# Fitting a helical minibinder to a bacterial cupin domain

A binder to this site had to compete with water. Much of the surface was charged or polar, and covering such groups costs solvation that new interactions must repay. The target was an (S)-ureidoglycine aminohydrolase cupin domain-containing protein from Burkholderiales, and the design was an 84-residue minibinder. Nothing was measured at the bench; the structures and binding effects were all computational predictions.

Target sequence: MSKLIRIETQDLSRAKSGKPSRPISGNTTYLTLESFTASNDQLSSGVWEATAGSFRSNCAGYVEFCHILEGRCRVVDPDGTSHSFAAGDSFVLPEGFTGHWEVDERVKKVFFIAQTNSSGA

Starting binder: HHHHHDEEDEELEEAIEEFIEELVEALKKIVAELRKAGLGNEEAIMKRFRNAARRLAHVRFGSPDEDIEEIMQKAIKKYRAATQ

The two are predicted to dock like this:
């Protein structure tokens, strides 16, 4: 029997630390707390924080919905177009997105990730 | 070519080693779960493991990258050695 699942955004004591595999500048670190996984790990959702810095995105094999809770950042398209986001903003990183993030101050987001079957190409 | 940052190299090596251990633990859980459900064939296990590895790589590193397959193979090898 499935029940709704709350996304924990406040108590990050069980969050896992991470860092970008492709940094650009700064010494960005991540905290991620996953509240939801399903469909054999193809779907996941939770909260993520990143400290100031910049790093590349490569959405190979997944699509990501993002909703910013706190802080400010920019996400830059591969063609150089910059999009600014702050608390209350939402956006989608489509499969194959190869832009980058520029985090001005610690940013917190809720995310939903769906893996696709195209990862082998 | 060379990434000779003493502190940065040590952090990366430690992060990769921790990730491999995490993948071994994930693989153990997947095997146990699927075998308990009567679904523990190798193809099903590997499909689940690939999805888990990609999810966990995203958590640790921000995205799966080109060496995720190599890291997965190291974890599989370590898992098999520990369970023989």
């Amino acid at each position: 029997m499935s029940k709704l699942i709350r996304i924990e955004t406040q108590d990050l004591s069980r969050a896992k630390s991470g860092k970008p595999s492709r940094p650009i500048s700064g010494n960005t670190t991540y905290l991620t707390l996953e509240s939801f996984t399903a469909s054999n790990d193809q779907l996941s959702s939770g909260v993520w924080e990143a400290t100031a810095g910049s790093f590349r995105s490569n959405c190979a094999g997944y699509v990501e919905f993002c909703h910013i809770l706190e802080g400010r950042c920019r996400v830059v398209d591969p063609d150089g177009t910059s999009h600014s986001f702050a608390a209350g903003d939402s956006f989608v990183l489509p499969e194959g997105f190869t832009g980058h993030w520029e985090v001005d101050e610690r940013v917190k987001k809720v995310f939903f990730i769906a893996q696709t079957n195209s990862s082998g190409a | 070519h060379h990434h000779h940052h003493d502190e940065e190299d040590e952090e990366l090596e430690e992060a990769i080693e921790e990730f491999i251990e995490e993948l071994v633990e994930a693989l153990k859980k997947i095997v146990a779960e699927l075998r308990k459900a009567g679904l523990g064939n190798e193809e099903a296990i590997m499909k689940r493991f690939r999805n888990a590895a990609r999810r966990l790589a995203h958590v640790r590193f921000g995205s799966p990258d080109e060496d995720i397959e190599e890291i997965m193979q190291k974890a599989i090898k370590k898992y098999r050695a520990a369970t023989q």

The binder's second helix supplied most of the starting interface, and the loop after it lay against target N58 and Y62. From the first helix, E11 and E22 formed salt bridges with target K19 and K16, respectively. Each mutant was made from the baseline, the best design up to that point.

## The second helix and the start of the loop

With V59K in place, the target was predicted to be engaged worse than by the starting design. The valine had rested against target K16, T32 and E34. Lysine kept T32 and formed a salt bridge with E34, but gave up the packing on K16 and E34. A compact nonpolar group probably suited this spot between opposite charges better than a long charged one, and the valine stayed.

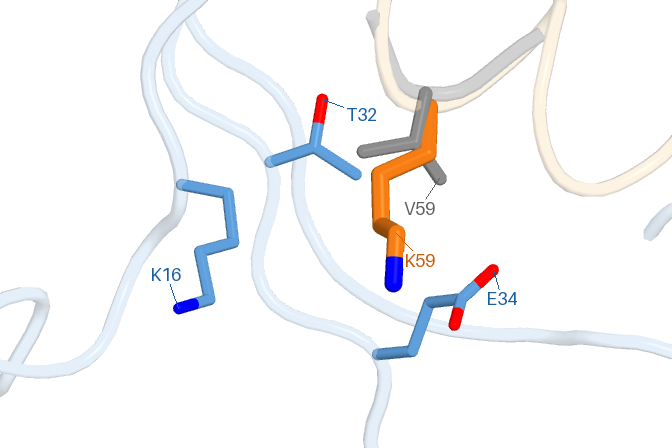
V59K beside target K16, T32 and E34, with the old side chain in gray, the new one in orange and target residues in blue. The close-ups each come from a single predicted structure, whose polar contacts are dashed; some don't hold up in repeat predictions, and the text doesn't count them.

The mutant combining N51H, V59E and G62T showed poorer predicted binding and was dropped. Histidine lay against target D41, Q42 and Q115 but lost the asparagine's hydrogen bond to the N40 backbone. Threonine hydrogen-bonded to target Y30, which glycine had only grazed. Binder E59 paired with target K16 but sat close to the like charge of E34. That repulsion may have outweighed the gains, although the edits were not separated.

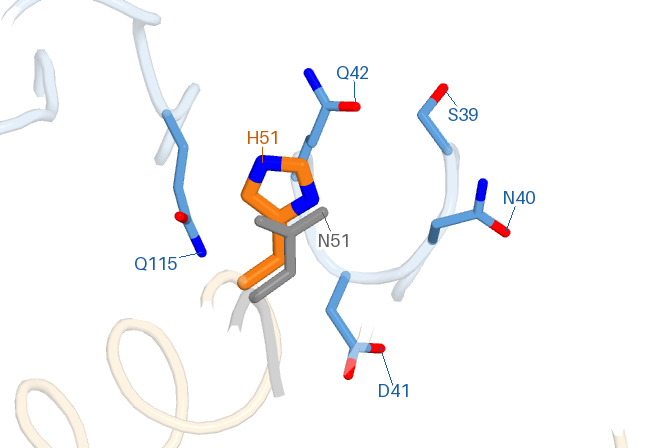
N51H among target S39, N40, D41, Q42 and Q115.

When H58Y and S63D were introduced, the modelled complex was tighter, and both entered the baseline. Histidine had leaned on target Y62 and I113. Tyrosine lay against target E64, F111 and I113 and hydrogen-bonded to E64 and K109, a plausible match of ring to hydrophobic surface and hydroxyl to charged groups. Aspartate kept the serine's contact with target N58, adding hydrogen bonds to that residue's backbone and to S21, plus a salt bridge with R22. Either edit, or both, could have produced the gain.

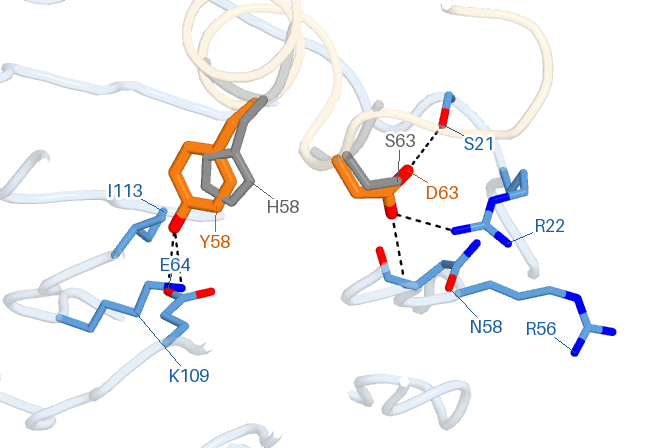
H58Y and S63D with target S21, R22, N58, E64, K109 and I113.

Carrying R54T and V59N, the binder was severely impaired in predicted binding relative to the baseline, and neither edit was kept. Threonine still touched target Q115 but lost the arginine's hydrogen bond to the A60 backbone. Asparagine exchanged the valine's packing on target K16, T32 and E34 for a hydrogen bond to E34. This was consistent with a nonpolar preference at binder position 59, though R54T may have shared the blame.

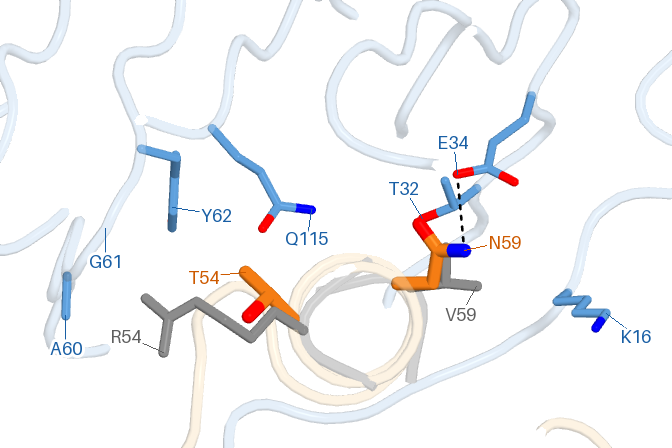
V59N and R54T with target K16, T32, E34, A60 and Q115.

The N51L mutant's computed grip on the target was tighter than before, so leucine was carried forward. Asparagine had touched target D41 and hydrogen-bonded to the N40 backbone. Leucine instead settled against target N40, Q42 and Q115, while its backbone preserved the hydrogen bond to Q115. Polar side chains offer methylene groups and flat amide faces, and fitting against these was apparently worth more than the lost bond.

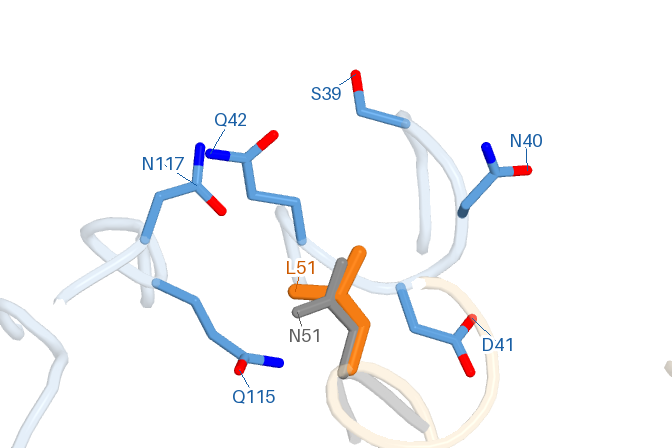
N51L among target N40, D41, Q42 and Q115.

With R55T in place, the target was predicted to be engaged far worse than by the baseline, and the arginine stayed. It had stretched across target E34, T37, D41 and S44, forming salt bridges with the acids. Threonine hydrogen-bonded to target Q115 and the D41 backbone but had neither the reach nor the charge to span that patch. As a lone edit, this was the clearest evidence that binder R55 anchored the helix.

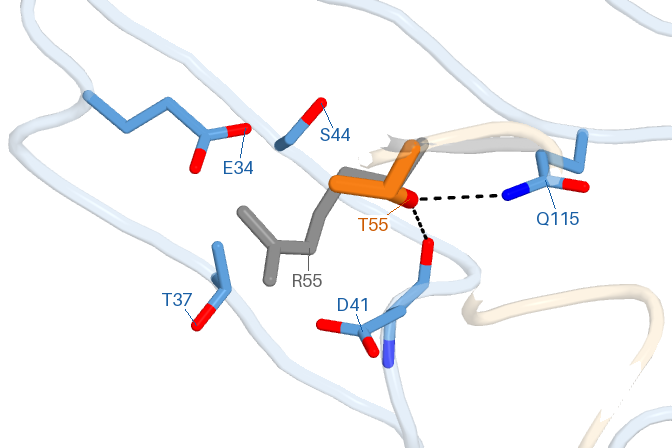
R55T facing target E34, T37, D41, S44 and Q115.

## Across the first and second helices

The E8V mutant showed essentially unchanged predicted binding and was not retained. Neither side chain at this first-helix position made a lasting contact with the target, which probably explained the indifference. Elsewhere, binder L12 picked up target S21 and binder D63 slipped off target Y62.

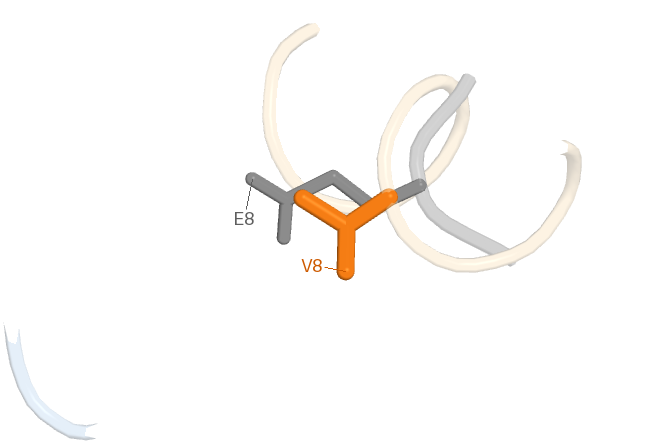
E8V, with no target residue near enough to be drawn.

When E22Y and L51V were introduced, the modelled complex was much weaker, and the baseline stood. Tyrosine removed the first helix's salt bridge to target K16 and found no steady replacement. Valine, shorter than leucine and less favorable in a helix, kept target Q42 and Q115 but traded N40 for D41 and S118. The cost could not be apportioned between the lost ion pair and the altered packing.

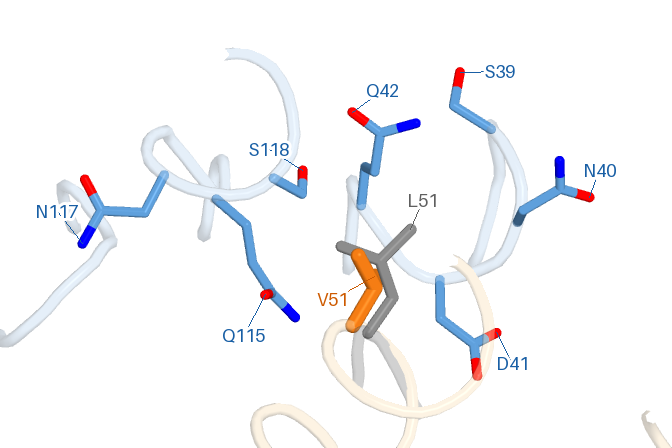
L51V among target N40, D41, Q42, Q115 and S118.

Carrying R54Y, R60W and G62V, the binder was predicted to bind less well than the baseline, and the set was discarded. Tyrosine lost the hydrogen bond to the backbone of target A60. Tryptophan leaned on target K16, but the main-chain pairing of binder residue 60 with target K19 disappeared. Valine, like the glycine before it, hardly met the target, and the neighboring D63 let go of target N58. Together the edits may have pushed the helix end and loop out of position.

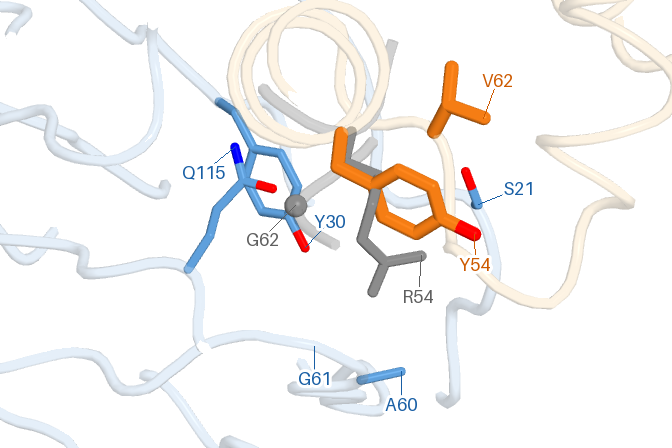
R54Y and G62V with target S21, Y30, A60, G61 and Q115.

With A15L and E66S, the mutant's computed grip was about the same as before, and neither edit was adopted. Leucine reached from the first helix to target G18 and K19, where alanine had made no regular contact. Binder loop position 66 had no steady partner with either side chain. The added contact surface brought no evident net benefit.

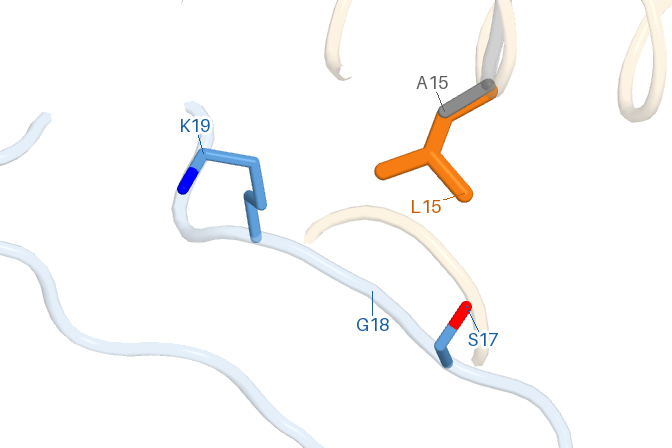
A15L near target S17, G18 and K19, with the old binder laid onto the new pose.

With L51R, R55Q and Y58Q in place, predicted engagement was far worse than for the baseline, and the mutant was rejected. The binder could no longer be placed reliably on the target, so no new contacts could be read. The edits had removed the leucine beside target Q42, the arginine spanning E34 and D41, and the ring against F111 and I113. Losing them together presumably left the second helix little to hold on with.

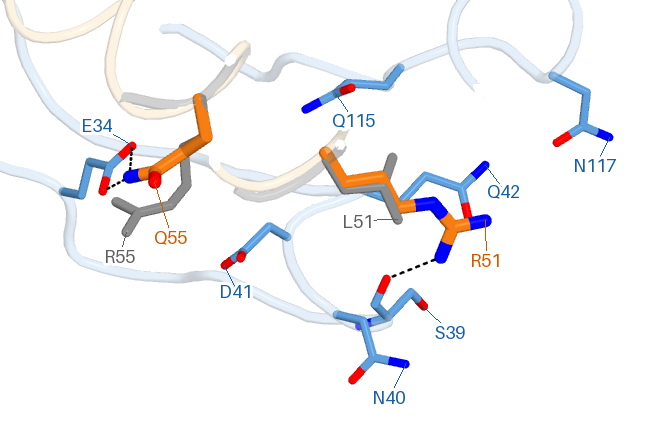
L51R and R55Q with target E34, N40, D41, Q42 and Q115.

## The loop and its flanking helices

The mutant bearing P64D and D65N showed better predicted binding and became the baseline. Proline had rested on target Y62. Aspartate in its place hydrogen-bonded to target S21 and the N58 backbone, touched R56 and S57, and took over the R22 salt bridge from binder D63. Binder residue 65, previously just brushing target S21, now hydrogen-bonded to the A60 backbone, and both it and D63 paired main chain to main chain with target N58. Removing the proline may have let the loop reseat, but the gain belonged to the pair.

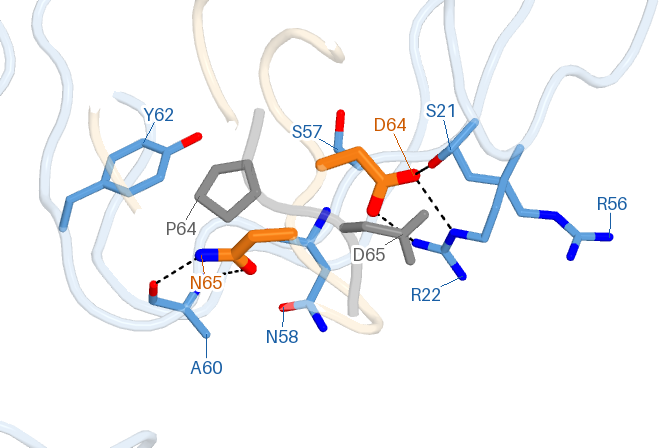
P64D and D65N with target S21, R22, S57, N58, A60 and Y62, the old binder superimposed on the new pose.

When D63N was introduced, the modelled complex was no different to speak of, and aspartate remained. In the rearranged loop it had formed a salt bridge with target K109 while lying near the like charge of target E64. Asparagine lost the bridge but hydrogen-bonded to target E64 and S57 and kept the backbone pairing with N58. The lost attraction and relieved repulsion may have roughly cancelled.

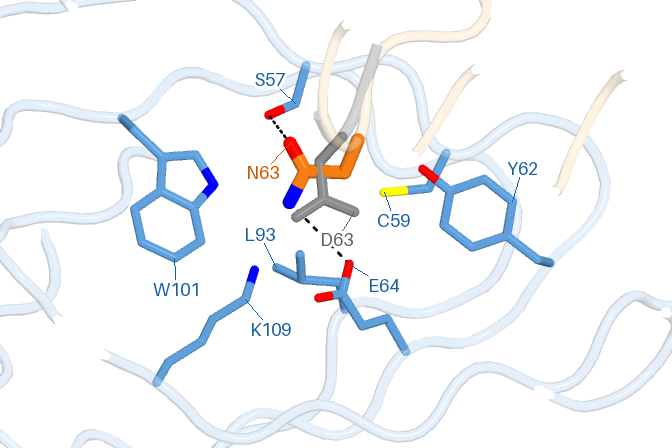
D63N among target S57, C59, Y62, E64 and K109.

Carrying A52R, D67R and E69P, the binder was improved in predicted binding over the baseline, and all three were kept. Alanine had scarcely reached target D41, whereas R52 lay against it and formed a salt bridge. In the third helix, R67 only skimmed target S21, and position 69 stayed out of the interface. The new ion pair was the most visible explanation, but removing acidic side chains or stiffening the start of that helix could also have contributed.

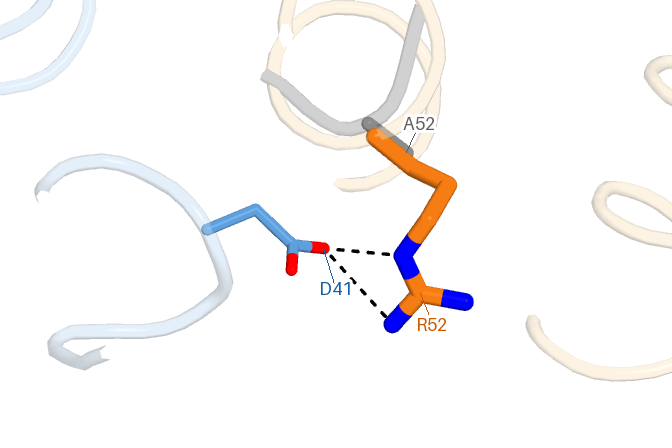
A52R beside target D41.

With E66Y and R67K, the mutant's computed grip was neither appreciably tighter nor looser, so the baseline was unchanged. Binder E66 had by now come to touch target R22 and hydrogen-bond to N58. Tyrosine lay against both without that bond, while lysine gained a hydrogen bond to the backbone of target S21. This looked like an even trade.

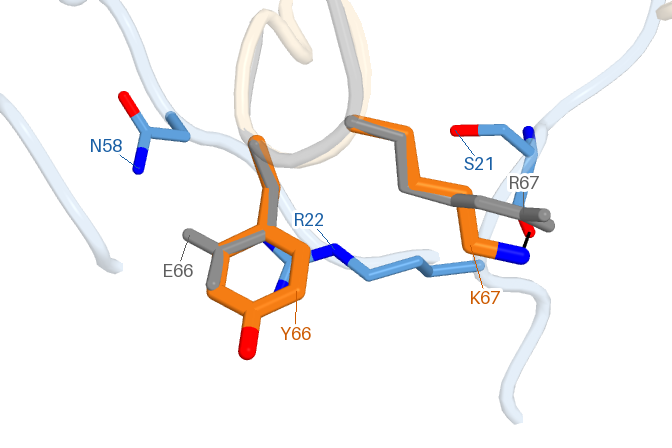
E66Y and R67K with target S21, R22 and N58.

With L51Y, R55N and V59E in place, the target was predicted to be engaged much less well than by the baseline, and none was carried forward. Tyrosine added hydrogen bonds to target Q42 and N117. Asparagine bonded to target Q115 and the D41 backbone but forfeited the arginine's salt bridges, much as threonine had. Glutamate again put negative charge beside target E34, now deprived of its arginine partner. The electrostatic losses probably dominated, leaving the tyrosine's own effect unknown.

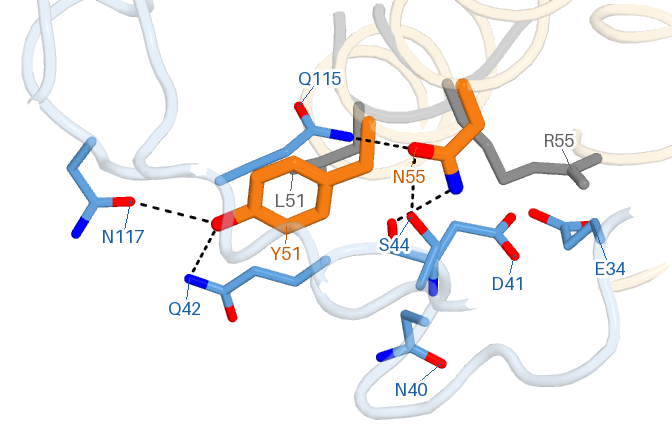
L51Y and R55N with target E34, D41, Q42, Q115 and N117.

The mutant with R60N and D64E showed poorer predicted binding and was set aside. Asparagine preserved the main-chain bond to target K19. Glutamate at binder position 64, only a methylene longer than aspartate, lost the hydrogen bond to target S21 and the salt bridge to R22. Binder D63 took up R22 instead, and binder Y58 lost contact with target T32 and W48. Side-chain length seemed to matter in this loop, although a contribution from R60N could not be excluded.

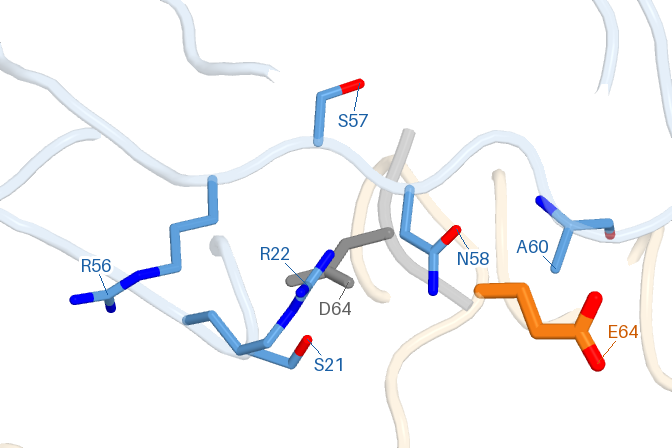
D64E with target S21, R22, R56, S57, N58 and A60.

## The interface as a whole

The best design carried N51L, A52R, H58Y, S63D, P64D, D65N, D67R and E69P. It was predicted to bind far better than the start, with a confidently modelled interface.

Final binder: HHHHHDEEDEELEEAIEEFIEELVEALKKIVAELRKAGLGNEEAIMKRFRLRARRLAYVRFGDDNERIPEIMQKAIKKYRAATQ

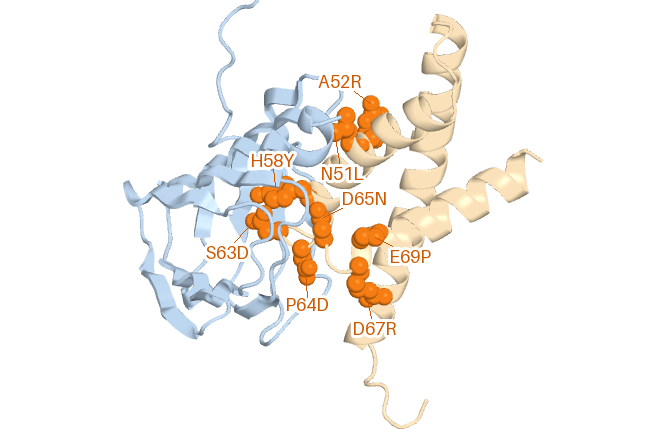
The whole final complex, with the target pale blue, the binder pale orange and side chains that differ from the start as orange spheres.

The predictions favored a second helix that mixed positive charge with close packing. Arginine at binder position 55, spanning target E34 and D41, leucine at 51, against target N40, Q42 and Q115, and valine at 59, between target K16 and E34, each had support from a single edit. Tyrosine at 58, meeting both hydrophobic and charged groups, and arginine at 52, paired with target D41, were favored only as parts of combinations.

In the binder's loop, the models preferred short polar residues at 63 to 65, with main-chain bonds to target N58. Aspartate and asparagine served about equally at 63, while aspartate at 64, facing target S21 and R22, was favored together with asparagine at 65. The predictions argued against shorter neutral residues at binder position 55 and charged or polar ones at 59. More tentatively, since the edits came in groups, they also discouraged lengthening D64, adding bulk at 60 and 62, or replacing E22.